Target, a pyridoxamine 5'-phosphate oxidase-like protein from Actinomycetes: MISLDTLALQRTVLLETRKRDGSWVATPVSIVADAGRAYFRSYDAAGKAKRLRNFPQVRVAPCTMRGRPTGPAVAGSARLLSDEEAAPVRRMLAAKHPVLHGRLVPALHRRKGWTTLHYELTLEPS

Starting minibinder: NEEEEEELEQILEEINEVSYFLIYAIYALIKLKKEIEDSDDDDDDVEDEEDEYEELEELMIAALFFLIVEFKELAQ

Folding the sequences together gives this model.
Amino acid sequence: MISLDTLALQRTVLLETRKRDGSWVATPVSIVADAGRAYFRSYDAAGKAKRLRNFPQVRVAPCTMRGRPTGPAVAGSARLLSDEEAAPVRRMLAAKHPVLHGRLVPALHRRKGWTTLHYELTLEPS
Amino acid sequence: NEEEEEELEQILEEINEVSYFLIYAIYALIKLKKEIEDSDDDDDDVEDEEDEYEELEELMIAALFFLIVEFKELAQ
Repeated sequence: MISLDTLALQRTVLLETRKRDGSWVATPVSIVADAGRAYFRSYDAAGKAKRLRNFPQVRVAPCTMRGRPTGPAVAGSARLLSDEEAAPVRRMLAAKHPVLHGRLVPALHRRKGWTTLHYELTLEPS
Repeated sequence: NEEEEEELEQILEEINEVSYFLIYAIYALIKLKKEIEDSDDDDDDVEDEEDEYEELEELMIAALFFLIVEFKELAQ
């Protein structure tokens, strides 16, 4: 069973969010960890953001450089962060991914009028 | 010299970051596109998946443009 610390060593992991029919959609997310807690981001118009409003349950899988799962998905939940909680997470993402999360995502979200959302990821105990 | 070596390492690290993202994005887009094609067009979840596809596609284009600029700088 993979842990949060091990998952956070990866730049990107596969996050599965649940559709209304009970099936899962896997999308890549950047993951950061601090003090035993893990976080990822999305945006207000994203499909995953809509799914998480309906169903906070998630699954997370480690993956190869090509994005293929290398182990079973681990169940967990995602909690939307307040603006205050989000500020340090935004900085951690930008530090881990200076180009992607420091420059490209903010520029795209500003151009599209999207609000960046941040979540805390909690994994179920093994 | 040390300054030039550090600048090169920074550029290569940025290229590595963007390339790693592109690999993930390509496979994620292929998977999402297949799921959209297999779904009923009237399904609300199809519209949500199309929104997710848009961000990944736009970021992929921006990342490719970033790499073009970086490679041009290295050629100098």

All structures and effects on binding are computed predictions, not measurements.

## Mutant 1

Would ordering p.Phe21Ile give me a better binder than the starting design?

Result: No, a far worse binder is predicted. Phe21, in the binder's first helix, rests against target Leu100. With isoleucine, no reliable complex emerges, suggesting that this hydrophobic contact needs the ring's reach.

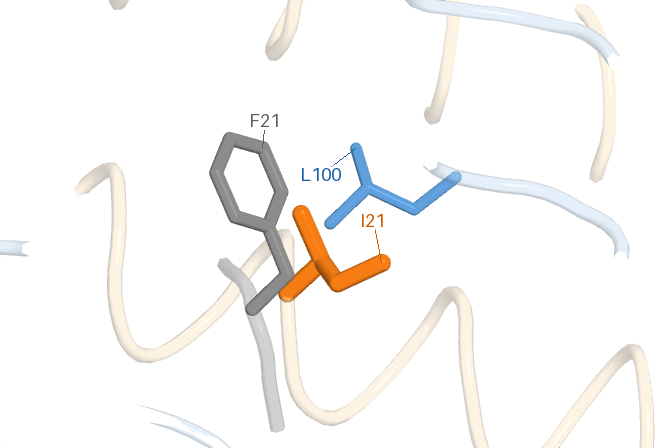
Binder change p.Phe21Ile, with the old side chain gray, the new one orange and target Leu100 blue. Here and below, any dashes link polar atoms that lie close in one sampled model; the description keeps to bonds found in a majority of the models.

## Mutant 2

What is the expected binding outcome of p.Glu13Trp/p.Asp48Tyr/p.Glu55His?

Result: Likely greatly impaired relative to the parent. Binder Glu13 has no lasting target contact, but Asp48 and Glu55, in the second helix, form salt bridges with target Lys50 and Arg41, respectively. The mutant cannot be placed confidently, plausibly because it lacks those acids.

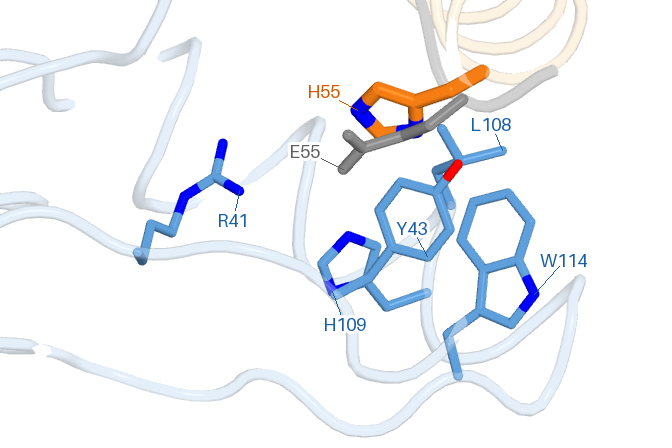
The p.Glu55His site with target Arg41, Tyr43, His109 and Trp114.

## Mutant 3

Could you tell me whether p.Tyr24Thr improves affinity?

Result: Yes, predicted affinity improves greatly, and this mutant becomes the parent. In the first helix, Tyr24 hydrogen-bonds to the backbone of target Thr12 and Thr64. Threonine bonds to the backbone of target Met65 instead and keeps the contact with Pro28. Binder Asn16 also gains hydrogen bonds to target Arg11. The smaller side chain may let the helix settle better.

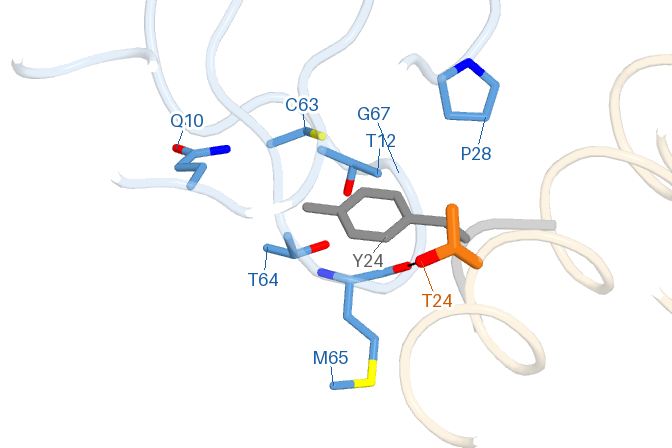
The p.Tyr24Thr site with target Thr12, Pro28, Thr64 and Met65.

## Mutant 4

Would ordering p.Glu52Asp give me a better binder than I have now?

Result: No, an equivalent binder is predicted, so the parent stays. In the second helix, the shorter acid keeps the hydrogen bonds to the backbone of target Gly47 and Lys48 and the salt bridge to Arg51. The lost bridge to target Lys48 appears dispensable.

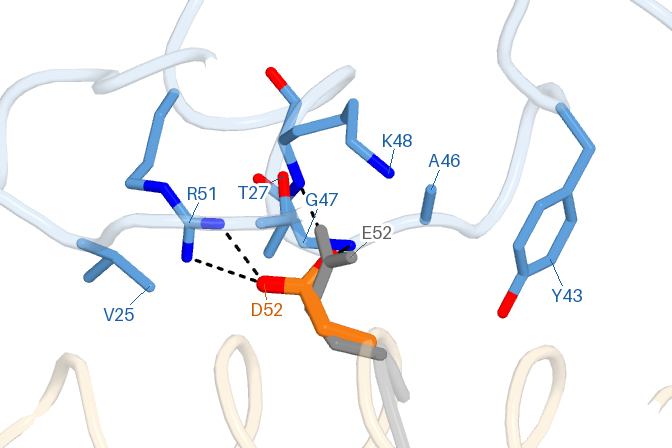
The p.Glu52Asp site with target Gly47, Lys48 and Arg51.

## Mutant 5

How is p.Asp48Asn/p.Glu55Tyr/p.Ala62Leu expected to affect binding?

Result: Likely impaired relative to the parent. Binder Asn48 replaces the salt bridge to target Lys50 with a hydrogen bond, and binder Tyr55 gives up the bridge to target Arg41. New packing by the tyrosine and leucine against target Leu108 apparently cannot compensate.

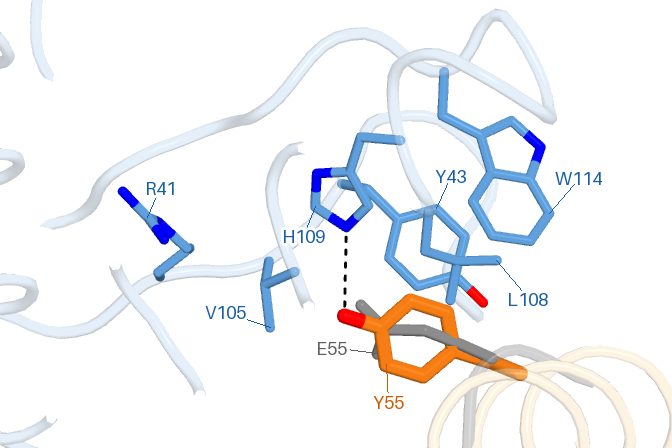
The p.Glu55Tyr site with target Arg41, Tyr43, Leu108 and His109.

## Mutant 6

Does p.Tyr20Ile/p.Glu58Leu/p.Ala63Gln improve affinity for the target?

Result: No, predicted affinity drops sharply. In the parent, Tyr20 lies against target Arg11 and Met65, Glu58 pairs with target Arg111 and Lys112, and Ala63 grazes target Leu104. The mutant has no dependable bound structure, so the cause remains unclear.

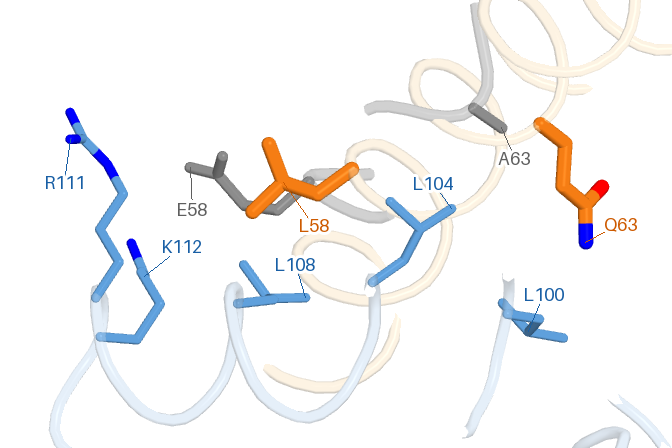
The p.Glu58Leu/p.Ala63Gln sites with target Leu104, Leu108, Arg111 and Lys112.

## Mutant 7

Would p.Asn16Ala/p.Tyr20His/p.Ala63Gly give me a better binder?

Result: No, a worse binder is predicted. Binder Ala16 loses asparagine's hydrogen bonds to target Arg11, while binder His20 and Gly63 keep their predecessors' contacts. The lost bonds or glycine's tendency to loosen helices could be responsible.

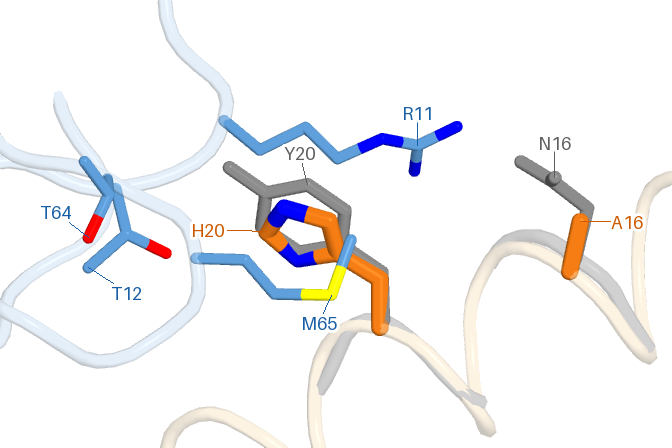
The p.Asn16Ala/p.Tyr20His sites with target Arg11 and Met65.

## Mutant 8

What binding outcome is expected from p.Glu55Tyr alone?

Result: Likely impaired relative to the parent. Tyrosine still touches target Tyr43 and Trp114 and hydrogen-bonds to His109, but the salt bridge to Arg41 disappears, along with some contacts elsewhere. Charge seems more valuable here than added packing, and this change could account for the setback in Mutant 5.

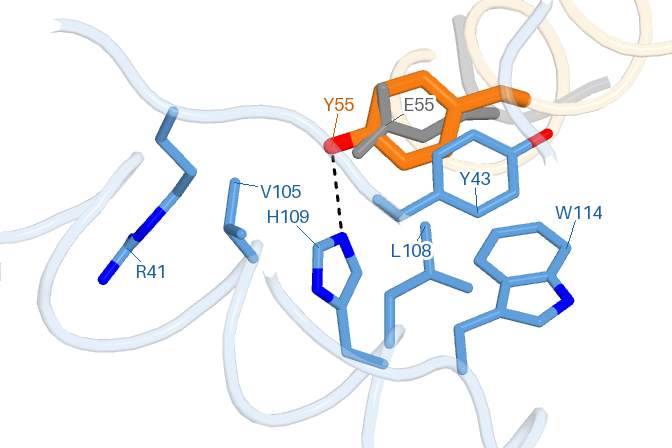
The p.Glu55Tyr site with target Arg41, Tyr43, His109 and Trp114.

## Mutant 9

Could you tell me whether p.Thr24Val/p.Glu52Gln/p.Glu54Phe improves affinity?

Result: No, predicted affinity drops steeply. Binder Val24, lacking a hydroxyl, loses the hydrogen bond to target Met65. Binder Gln52 loses the acid's bonds to target Gly47, Lys48 and Arg51, and binder Phe54 lets go of target Lys112 and Trp114. Any of these losses may contribute.

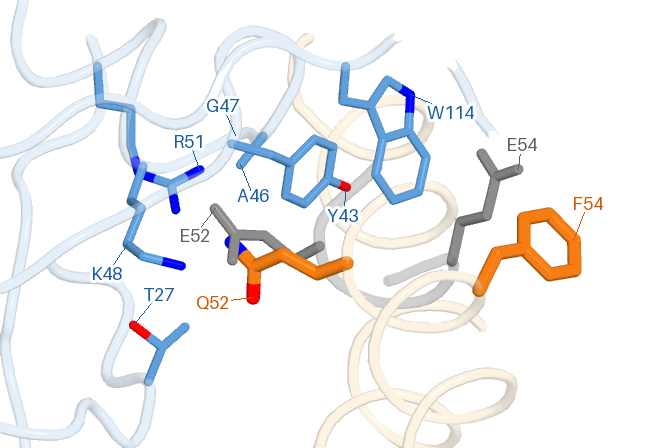
The p.Glu52Gln/p.Glu54Phe sites with target Gly47, Lys48, Arg51 and Trp114.

## Mutant 10

Would ordering p.Glu17Ser/p.Thr24Phe/p.Glu52Tyr get me a better binder?

Result: No, a far worse binder is predicted, with no convincing placement on the target. Each replaced residue hydrogen-bonds to the target's backbone, binder Glu17 doing so at target Val99 and Leu100. Serine may be too short to substitute, and the rings too bulky.

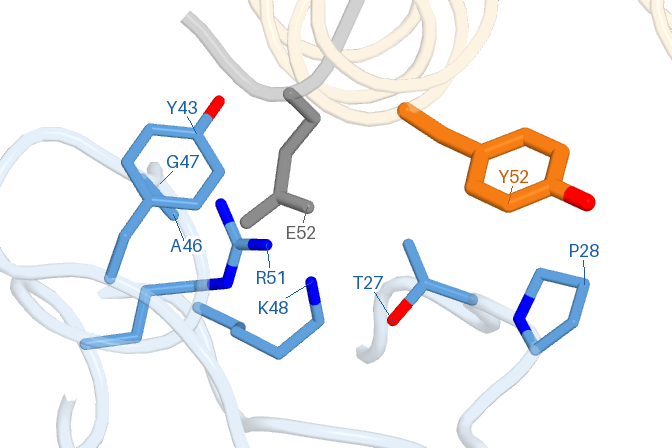
The p.Glu52Tyr site with target Thr27, Gly47, Lys48 and Arg51.

## Mutant 11

What is the expected effect of p.Ile23Ala/p.Ala28Tyr/p.Glu58Leu on binding?

Result: Likely impaired relative to the parent. Binder Ala23 still meets target Met65, and binder Tyr28 adds contact with target Thr27. Binder Leu58 stays against target Leu108 but forfeits the salt bridges to Arg111 and Lys112, a plausible cause that is not tested alone.

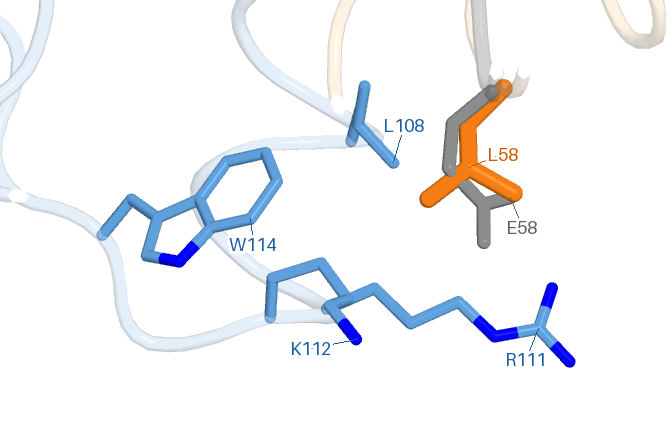
The p.Glu58Leu site with target Leu108, Arg111 and Lys112.

## Mutant 12

Does p.Glu49Leu/p.Asp51Ser/p.Glu52Asp improve affinity?

Result: Yes, predicted affinity improves, and these changes join Thr24 in the new parent. Binder Leu49 trades a salt bridge with target Lys19 for hydrophobic contact with Val25, while binder Glu35 takes over that lysine. Binder Ser51 keeps its contacts with target Tyr43 and Ala46 but loses the bridge to Lys50. Binder Asp52 makes little difference alone, so the gain probably involves the other changes.

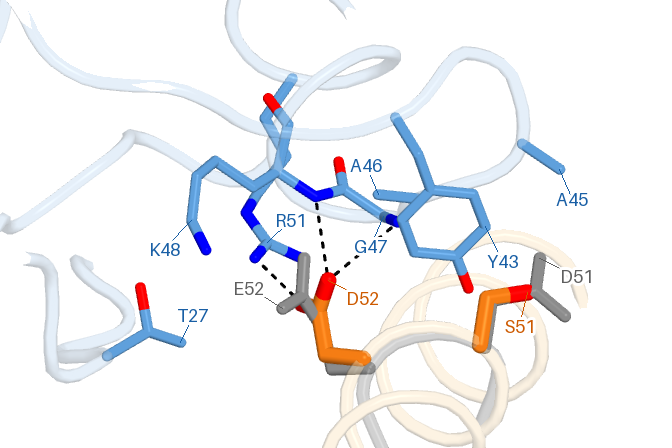
The p.Asp51Ser/p.Glu52Asp sites with target Tyr43, Ala46, Gly47 and Arg51.

## Mutant 13

Would p.Tyr20Ala/p.Ser51Thr/p.Ala62Val give me a better binder than I have now?

Result: No, a worse binder is predicted. Binder Ala20 loses target Met65, as do the neighbouring binder residues Ile23 and Thr24, suggesting a shifted first helix. Binder Thr51 also leaves target Ala46, and binder Val62 only brushes target Leu104, so the cost may be shared.

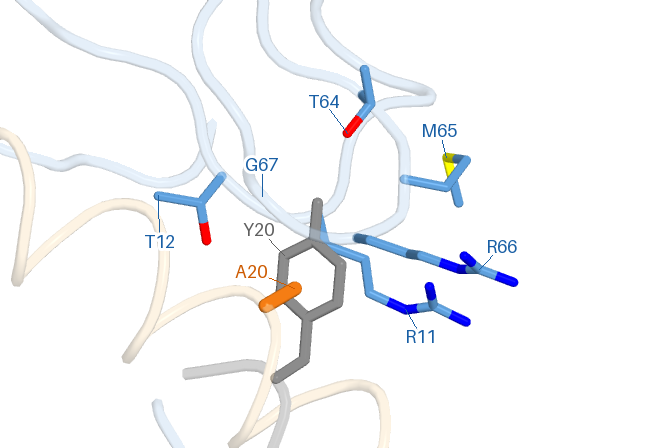
The p.Tyr20Ala site with target Arg11, Met65 and Arg66.

## Mutant 14

What binding outcome is expected from p.Tyr20His alone?

Result: Likely comparable to the parent, which is retained. Histidine lies against target Arg11 and Met65 as tyrosine does, so a smaller ring seems sufficient. This points to the other changes as the problem in Mutant 7, although the parent there differs.

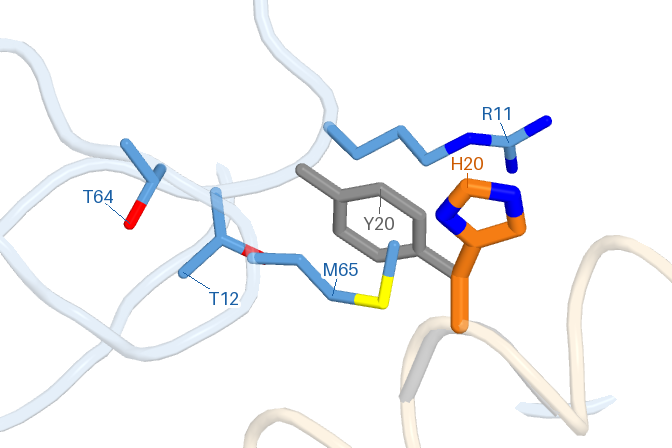
The p.Tyr20His site with target Arg11 and Met65.

## Mutant 15

Could you tell me whether p.Asn16Ser/p.Glu17Leu/p.Leu49Tyr improves affinity?

Result: No, predicted affinity drops sharply. Binder position 16 only skims target Arg11 either way, and binder Tyr49 keeps target Val25 while bonding to Lys19. Binder Leu17 is the likeliest cause, since its nonpolar side chain cannot replace glutamate's hydrogen bonds to the backbone of target Val99 and Leu100.

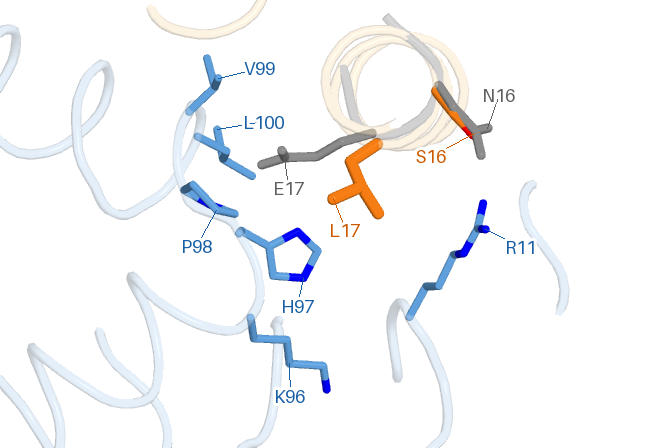
The p.Asn16Ser/p.Glu17Leu sites with target Arg11, His97, Val99 and Leu100.

## Mutant 16

Would ordering p.Asn16Glu/p.Glu17Phe/p.Asp52Asn give me a better binder?

Result: No, a far worse binder is predicted, and no trustworthy complex forms. The parent's Glu17 and Asp52 both hydrogen-bond to the target's backbone, and the aspartate also pairs with target Arg51. Removing these acids may unfasten both helices.

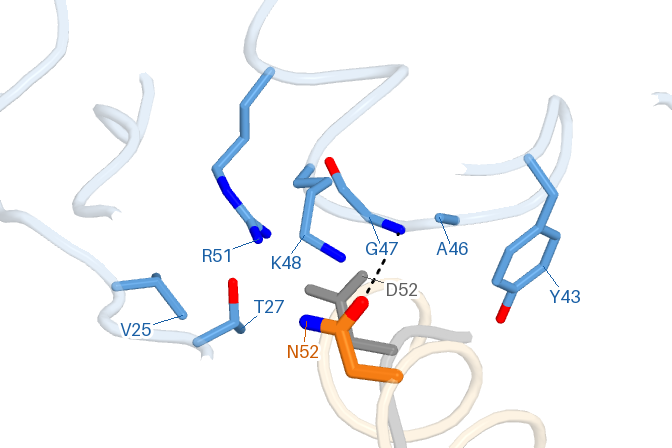
The p.Asp52Asn site with target Gly47, Lys48 and Arg51.

## What the predictions favor

The best design is Mutant 12, which carries p.Tyr24Thr/p.Glu49Leu/p.Asp51Ser/p.Glu52Asp and is predicted to bind far better than the start: NEEEEEELEQILEEINEVSYFLITAIYALIKLKKEIEDSDDDDDDVEDLESDYEELEELMIAALFFLIVEFKELAQ

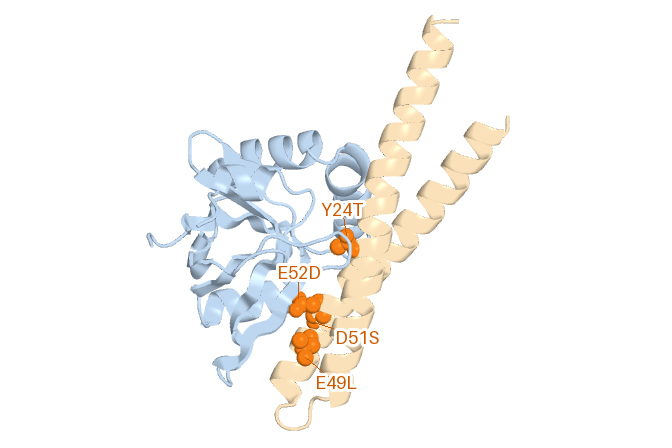
The final complex, with the target pale blue, the binder pale orange and the changed side chains as orange spheres.

The predictions favor a binder that offers acids to this target's basic side chains and exposed backbone. On the second helix, that means glutamate at 55 for target Arg41 and either acid at 52 for target Gly47, Lys48 and Arg51. Combined changes also support binder Asp48, Glu54 and Glu58. Not every acid is needed, as leucine at 49 and serine at 51 are favored together with Asp52.

On the first helix, the predictions favor a small, hydrogen-bonding threonine at 24, phenylalanine at 21 against target Leu100, either tyrosine or histidine at 20, and probably glutamate at 17 for the backbone of target Val99 and Leu100. They argue against tyrosine at binder positions 24 and 55, isoleucine at 21 and, less certainly, removing the acids at 17, 48, 52, 54 or 58.